Minibinder design against a class II aldolase/adducin N-terminal domain-containing protein

The target was a class II aldolase/adducin N-terminal domain-containing protein from unclassified Chloroflexota, possibly a single domain of it.

Target sequence: MAICHCHPRTAIALSLSREEIVPIDNEGSYLLKKVPIIWEEFASGTPEMANKLANALQNYKIVMLRGHGSFATGQTLDEAFFWSSTLEEGCQIILAAKAINEPFLEYRKMSDSYTKW

Starting binder sequence: SSYGMDEAEINRAVRIAASRLSGEDRENFLRMIRMVMRALENDEKASAEEERIYERAQSALGILSEASENDPELKKSLYAIVSLVLLFLIRQ

Folding the sequences together gives this model.
């Protein structure tokens, strides 16, 4: 088990206005499915925030702290970093899709991404 | 402690976890713990050398994680250790 802390810029930006990030791209939706965003009143890092993050990582490969960054787990540091990279790429696609602002054509059935975006 | 965690509880968790390790894995684990606790106490950022210390300990953490599946005492100890490591990482 390895834990990687990163600062994916686009994911951080999206974390300011959401309670979770649901990737809409093929890779992110298969690999990550959903990324919870947690937040505590104390931004300087507290034991309570560390415990909340530990609990979330039991069920998710990667978790965001709102306005701060990502924490991912993997079998290696490279794998954990890959989850953060996958999230950032997915977030850039979300941003681009919002800027294009056109209805999605179905490309994959039974994806929650189409309904939650 | 100055970072808001009970050091006696942490030291107990570390002792329990270290007892499940041997050789180089135990040494790497204990070195990481000492580095993390020192960094938290002094509110310091990790150096490049300290990042390597963290990386070398990942095999030991994998052993502990797997062993904890059937060991409630180790599972509780590992939770405390992971929380300590996450606090360190949050402050980076």
């Amino acid at each position: 088990m390895a834990i990687c802390h990163c600062h994916p810029r686009t994911a951080i930006a999206l974390s300011l206005s959401r309670e979770e990030i649901v990737p809409i791209d093929n890779e992110g939706s298969y690999l990550l499915k959903k990324v919870p965003i947690i937040w505590e009143e104390f931004a300087s890092g507290t034991p309570e925030m560390a415990n909340k993050l530990a609990n979330a990582l039991q069920n998710y490969k990667i978790v965001m702290l709102r306005g701060h960054g990502s924490f991912a787990t993997g079998q290696t540091l490279d794998e954990a970093f890959f989850w953060s990279s996958t999230l950032e790429e997915g977030c850039q696609i979300i941003l681009a899709a919002k800027a294009i602002n056109e209805p999605f054509l179905e490309y994959r059935k039974m994806s929650d991404s189409y309904t939650k975006w | 402690s100055s970072y808001g965690m009970d050091e006696a509880e942490i030291n107990r968790a570390v002792r329990i976890a270290a007892s499940r390790l041997s050789g180089e894995d135990r040494e790497n684990f204990l070195r990481m713990i000492r580095m993390v606790m020192r960094a938290l106490e002094n509110d310091e950022k990790a150096s490049a050398e300290e990042e390597r210390i963290y990386e070398r300990a990942q095999s030991a953490l994998g052993i502990l994680s797997e062993a904890s599946e059937n060991d409630p005492e180790l599972k509780k100890s590992l939770y405390a250790i992971v929380s300590l490591v996450l606090l360190f990482l949050i402050r980076q």

All structures here were modeled, and every effect on binding is a prediction rather than a measurement.

Trial 1. Asp43Gly/Leu86Ala changed a binder loop residue with no stable target contact and a helix 4 leucine that packed against the target's Ile3, Leu53, Ala54 and Leu57. Introducing the pair gave looser predicted binding. Ala86 reached only target Ala50, and binder Tyr79 lost its hydrogen bond to target Asn55. Alanine was probably too small to cover this hydrophobic patch.

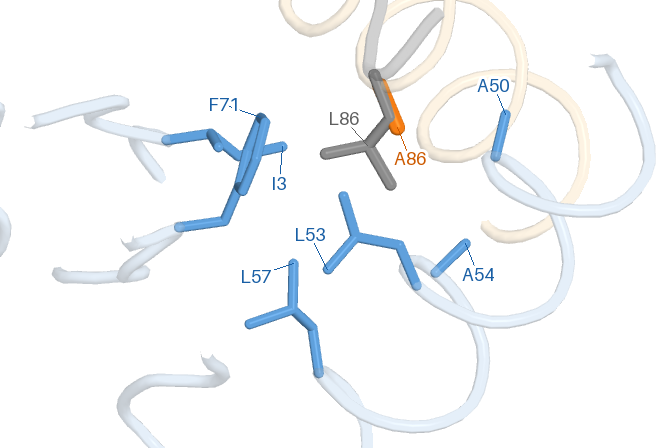
Leu86Ala with target Ile3, Ala50, Leu53, Ala54, Leu57 and Phe71, showing the old side chain in gray, the new one in orange and the target residues in blue. These views use one predicted model apiece and draw its polar contacts as dashes; the text counts only contacts that most of the models share.

Trial 2. Gln58Leu/Leu87Met replaced a helix 3 glutamine resting on target Ala2 and a helix 4 leucine resting on target Thr46. Carrying both, the modeled complex appeared less stable than the baseline. Leu58 added target Leu77 and Met87 added target Pro47, but binder Arg91 lost its hydrogen bond to the target's Gly45 backbone, and binder Tyr79 and Leu86 each lost some packing. Those losses may have outweighed the gains.

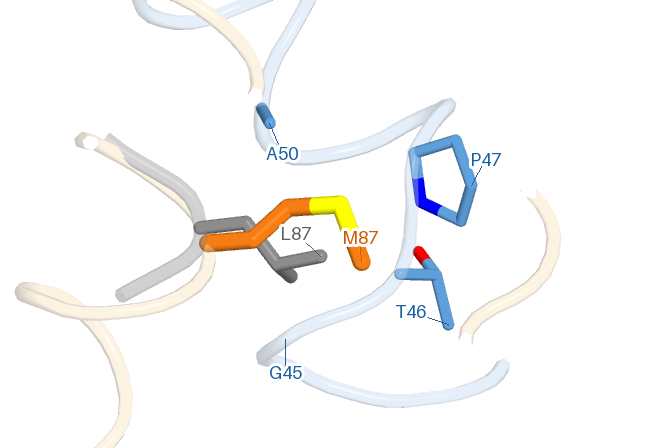
Leu87Met beside target Gly45, Thr46, Pro47 and Ala50.

Trial 3. Gln58Arg/Arg91Ala altered the same glutamine and the helix 4 arginine bonded to the target's Gly45 backbone. The pair greatly weakened predicted affinity. Arg58 still lay against target Ala2, while Ala91 held no lasting contact. Losing an anchor near the end of the helix was a plausible cause, although the new charge at position 58 could also have mattered.

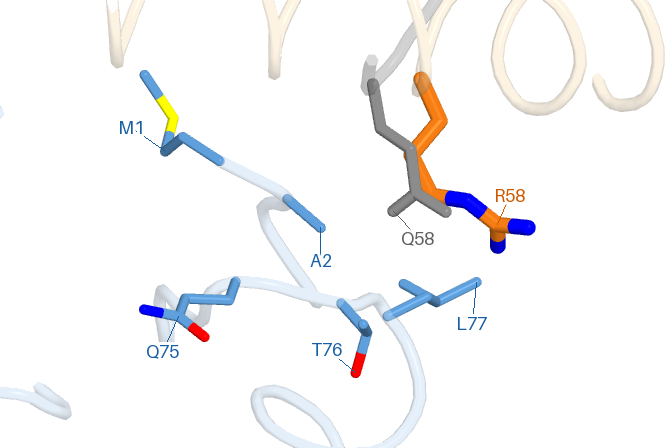
Gln58Arg beside target Met1, Ala2, Gln75, Thr76 and Leu77.

Trial 4. Tyr79Leu/Ser83Ala changed two helix 4 residues that hydrogen-bonded to target Asn51; the tyrosine also bonded to target Asn55 and packed against it and Ala54. With these in place, the binder was predicted to bind better, and the variant became the baseline. Leu79 packed on the target's Ala54 and Gln58, Ala83 on its Asn51, and binder Leu86 gained target Phe71. Compact nonpolar side chains may have seated the helix better, and exposed hydrogen bonds often contribute little because water competes for them.

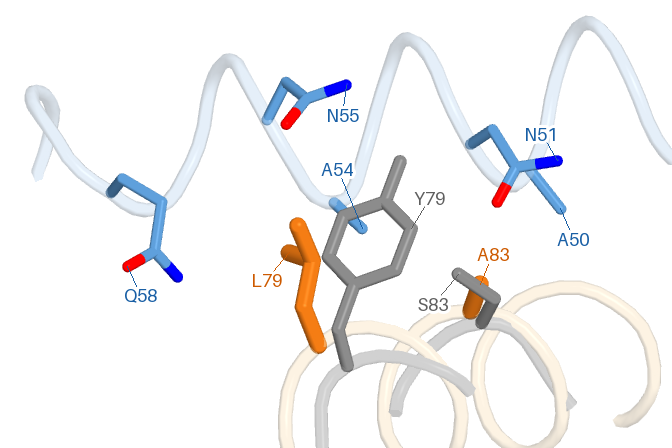
Tyr79Leu/Ser83Ala with target Ala50, Asn51, Ala54, Asn55 and Gln58.

Trial 5. Gln58Leu/Ile90Gly replaced the glutamine, now against target Ala2 and Leu77, and a helix 4 isoleucine that contacted target Ser44, Gly45, Ala50, Leu53, Leu65 and Phe71. With both present, the binder's predicted hold loosened sharply. Leu58 kept the same partners, but Gly90 only grazed target His5, His68 and Phe71. Glycine likely left a hydrophobic pocket empty, and it also tends to destabilize helices.

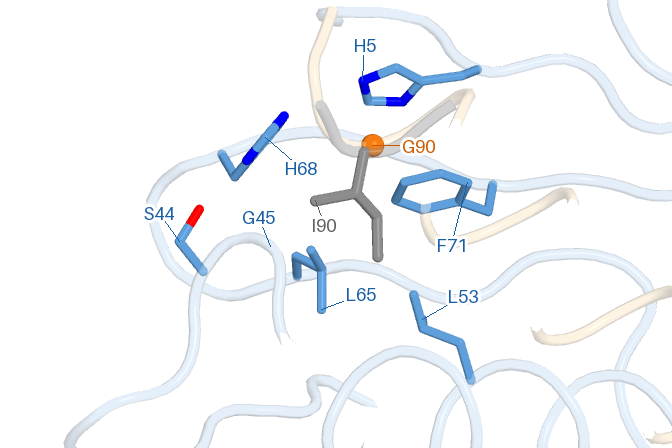
Ile90Gly among target His5, Ser44, Gly45, Leu53, Leu65, His68 and Phe71.

Trial 6. Met5Leu/Leu86Gln changed a binder loop methionine lying on target Pro47 and the leucine covering target Ile3, Leu53, Ala54, Leu57 and Phe71. Introducing them gave far looser predicted binding. The binder could not be placed reliably, so no new contacts could be assigned. Burying a polar amide in that hydrophobic patch was a likely cost.

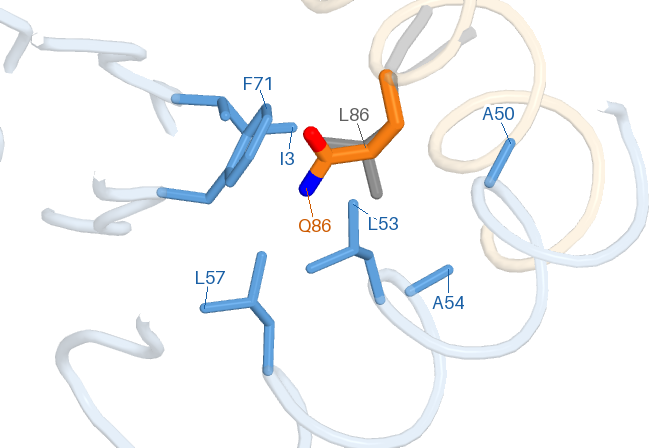
Leu86Gln with target Ile3, Ala50, Leu53, Ala54, Leu57 and Phe71.

Trial 7. Gly62Tyr/Lys75Tyr placed aromatic rings at a helix 3 position that brushed target Met1 and a helix 4 position that brushed target Gln58. Carrying them, the modeled complex appeared less stable than the baseline. Tyr62 packed on target Gln75, Tyr75 remained peripheral, and binder Leu61 gained a backbone hydrogen bond with target Met1. Binder Leu79 lost target Ala54, but the contacts did not clearly explain the decline.

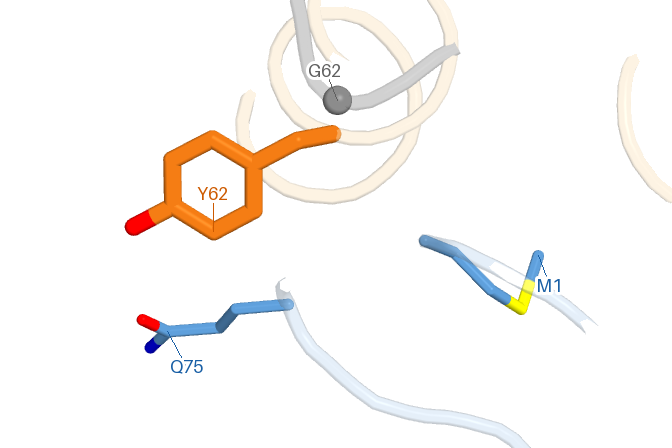
Gly62Tyr beside target Met1 and Gln75.

Trial 8. Met5Tyr/Leu86Ile returned to the methionine on target Pro47 and the leucine on the hydrophobic patch. The pair improved predicted affinity and was carried into the baseline. Tyr5 packed on target Pro47 and Asn51 and hydrogen-bonded to both, using the backbone in the case of Pro47. Ile86 covered target Ile3, Ala50, Leu53, Ala54 and Phe71. Tyrosine plausibly suited its site by combining a flat ring with a hydroxyl, while isoleucine preserved nonpolar bulk; their separate contributions were unknown.

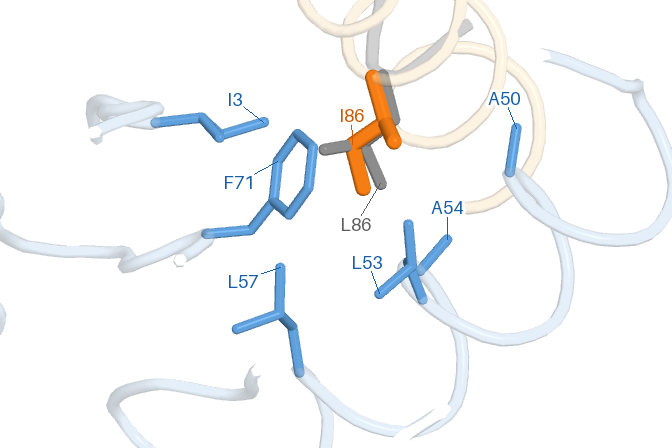
Leu86Ile with target Ile3, Ala50, Leu53, Ala54, Leu57 and Phe71.

Trial 9. Tyr5Leu/Gln58Met replaced that tyrosine and the glutamine, which now packed on target Ala2 and Leu77, bonded to the Leu77 backbone and shared a main-chain hydrogen bond with target Met1. With these in place, the binder was predicted to bind worse. Leu5 retained only packing on target Pro47, and Met58 lost the bond to target Leu77. Neither new side chain could donate a hydrogen bond, which probably accounted for the decline.

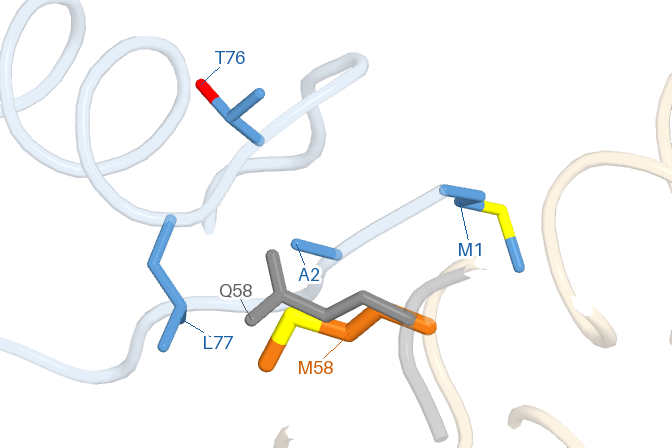
Gln58Met beside target Met1, Ala2, Thr76 and Leu77.

Trial 10. Tyr5Glu/Lys75Tyr changed the tyrosine on target Pro47 and Asn51 and the lysine at the fringe of target Gln58. With both present, the predicted hold loosened greatly. The binder docked differently, with Glu5 making no stable contact and Tyr75 lying on target Met1. Glutamate lacks a ring and cannot donate a hydrogen bond to a backbone carbonyl, so the original placement may have lost an anchor.

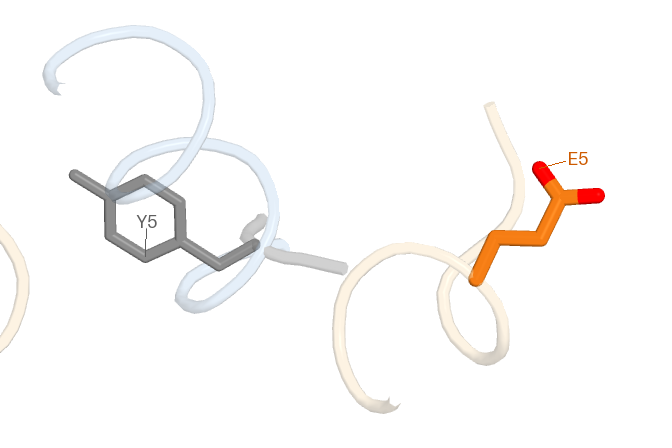
Tyr5Glu with the previous binder superimposed on the new pose and no target residue near enough to draw.

Trial 11. Tyr5Arg/Gln58Glu put charges in place of the tyrosine bonded to target Pro47 and Asn51 and the glutamine bonded to target Met1 and Leu77. Introducing them gave looser predicted binding. The binding position shifted, and neither new residue kept a lasting contact. Both sites seemed to prefer neutral hydrogen-bond donors, perhaps because charged groups are costly to remove from water.

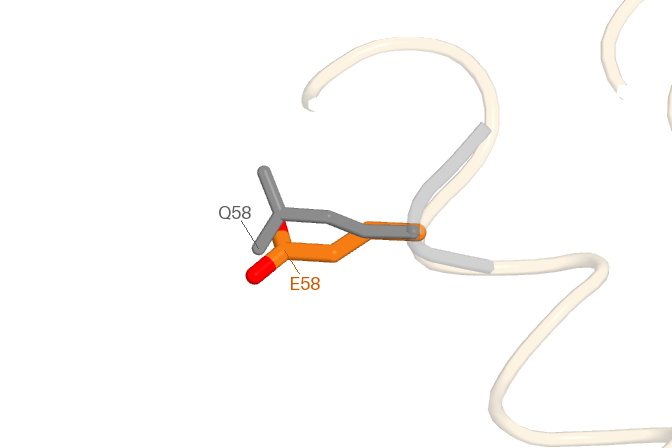
Gln58Glu with the previous binder overlaid on the new pose and no target residue within drawing range.

Trial 12. Tyr3Val/Ile86Val shrank a binder loop residue that skimmed target Pro47 and the isoleucine on the hydrophobic patch. Carrying these, the modeled complex appeared less stable than the baseline. Val3 stayed marginal, Val86 no longer reached target Ile3 or Ala54, and binder Tyr5 lost both hydrogen bonds. Valine, one carbon smaller than isoleucine, probably underfilled the patch, though the loop mutation might also have disturbed Tyr5.

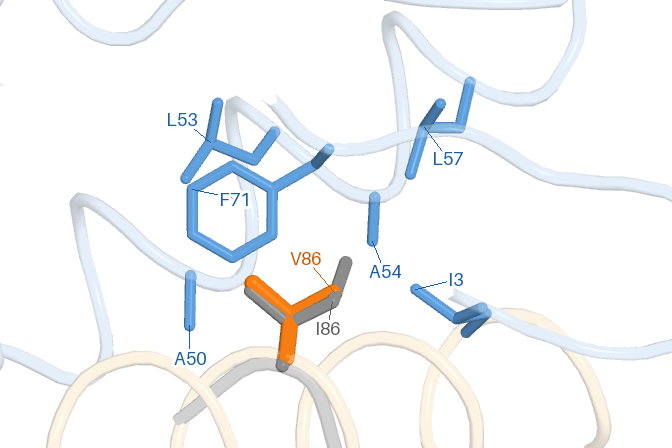
Ile86Val with target Ile3, Ala50, Leu53, Ala54, Leu57 and Phe71.

Trial 13. Ser65Ala/Ala83Gln changed a helix 3 serine against target Met1 and the alanine in light contact with target Ala50, Asn51 and Ala54. The pair weakened predicted affinity. Ala65 only grazed target Met1, Gln83 packed on target Asn51, and binder Tyr5 lost both hydrogen bonds and its packing on target Pro47. The longer glutamine may have crowded the tyrosine out of its site.

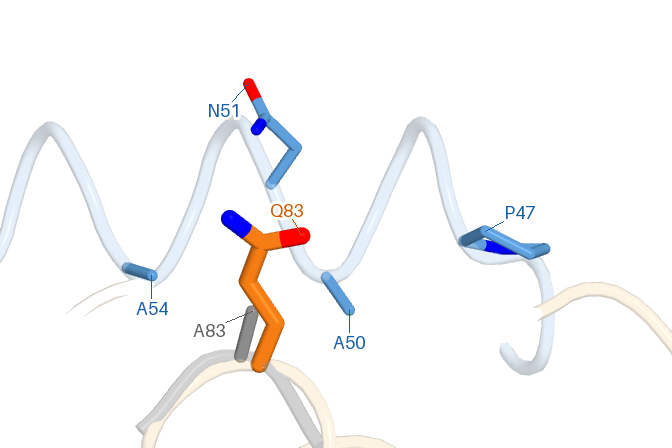
Ala83Gln with target Pro47, Ala50, Asn51 and Ala54.

Trial 14. Tyr3Val/Ala83His changed the loop tyrosine skimming target Pro47 and the same alanine facing the target's helix. With these in place, the binder was predicted to bind much worse. No dependable placement emerged. Together with the glutamine result, this suggested little room at position 83, although neither mutation there was tested alone.

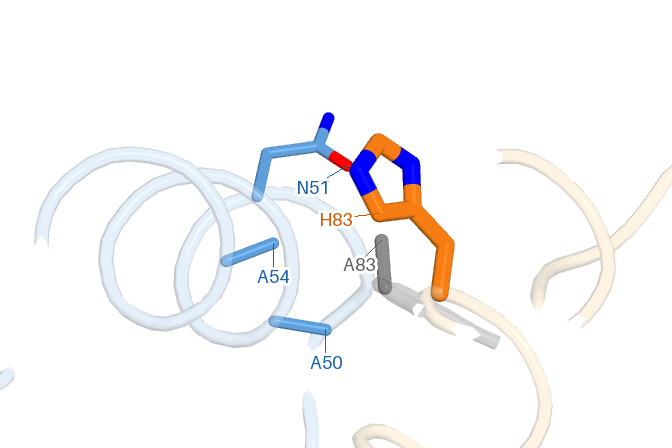
Ala83His with target Ala50, Asn51 and Ala54.

Trial 15. Gln58Trp/Ile86His replaced the glutamine bonded to target Met1 and Leu77 and the isoleucine on the hydrophobic patch. With both present, the predicted hold loosened drastically, and the binder's position was too uncertain to read contacts. Histidine probably suited the nonpolar patch poorly, as glutamine seemed to, and tryptophan may have been too bulky at position 58.

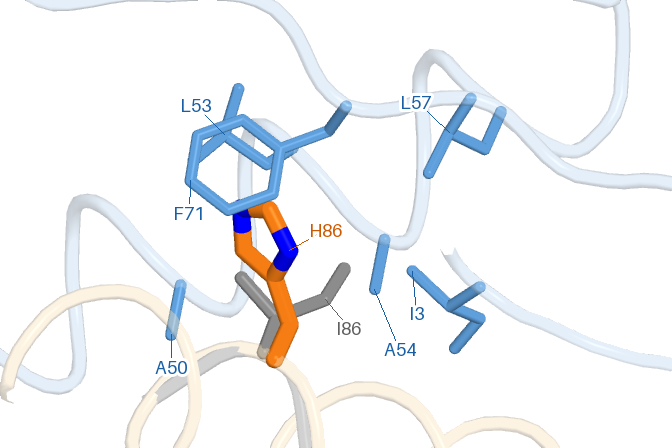
Ile86His, with the variant superimposed on the earlier design's pose, among target Ile3, Ala50, Leu53, Ala54, Leu57 and Phe71.

Trial 16. Ser19Ala/Ser65Lys changed a helix 1 serine with no stable target contact and the serine against target Met1. Introducing them gave tighter predicted binding, and both entered the baseline. Ala19 stayed off the interface and Lys65 still packed on target Met1, so the contacts did not explain the gain. Both new residues favor helices more than serine does, which may have steadied the binder.

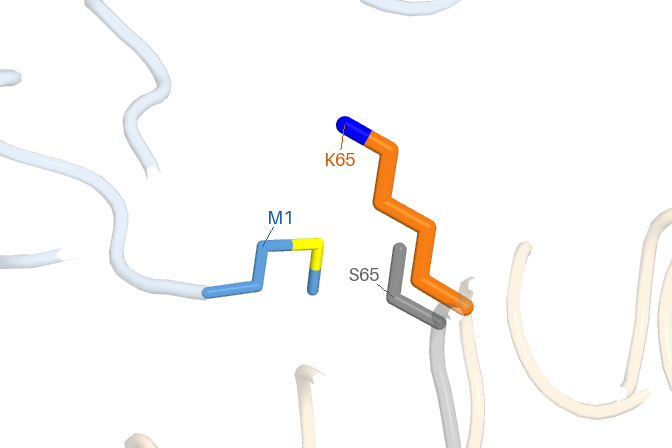
Ser65Lys beside target Met1.

Trial 17. Gln58Met/Val82Met replaced the glutamine, now packed on target Ala2 and Thr76 with its hydrogen bonds intact, and a helix 4 valine on target Ile3 and Ala54. Carrying them, the modeled complex appeared far less stable than the baseline. Met58 again lacked the bond to target Leu77, Met82 traded target Ala54 for Met1, and binder Tyr5 lost both hydrogen bonds and its packing on target Asn51. The longer side chain at position 82 may have nudged the binder out of position.

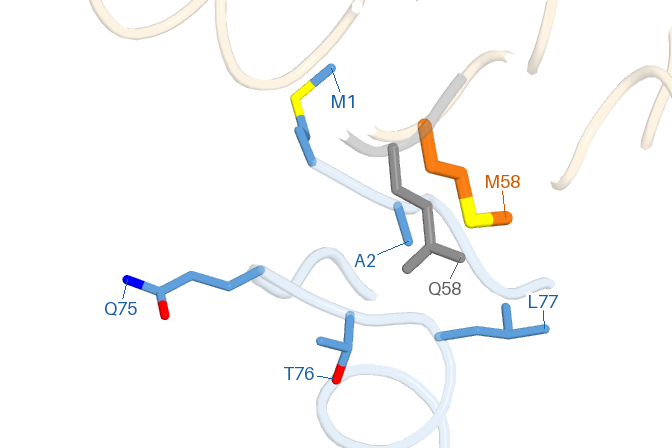
Gln58Met with target Met1, Ala2, Gln75, Thr76 and Leu77.

The best design came from trial 16 and carried Met5Tyr/Ser19Ala/Ser65Lys/Tyr79Leu/Ser83Ala/Leu86Ile. It was predicted to bind far better than the starting binder, with a confidently modeled interface.

Final binder sequence: SSYGYDEAEINRAVRIAAARLSGEDRENFLRMIRMVMRALENDEKASAEEERIYERAQSALGILKEASENDPELKKSLLAIVALVILFLIRQ

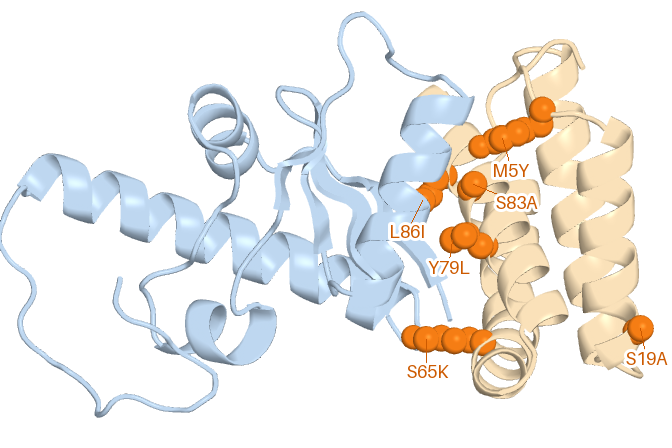
The whole final complex, with the target in pale blue, the binder in pale orange and the side chains that differ from the start as orange spheres.

The predictions favored a binder that laid a nonpolar face of helix 4 across the target's Ile3, Ala50, Leu53, Ala54 and Phe71. That meant isoleucine or leucine at binder position 86, isoleucine at 90, leucine at 79, valine at 82 and a small alanine at 83. Around this core they favored hydrogen-bond donors: binder Tyr5 to target Pro47 and Asn51, and binder Tyr54, Gln58 and Arg91 to the backbones of target Ile3, Leu77 and Gly45, respectively. Binder Lys65 lay against target Met1 at the edge.

Because mutations came in pairs, each preference remained an inference. The predictions disfavored designs with smaller or polar residues at binder position 86, glycine at 90, alanine at 91, larger residues at 82 or 83, aromatic rings at 62 and 75, or any of the tested replacements for Tyr5 and Gln58.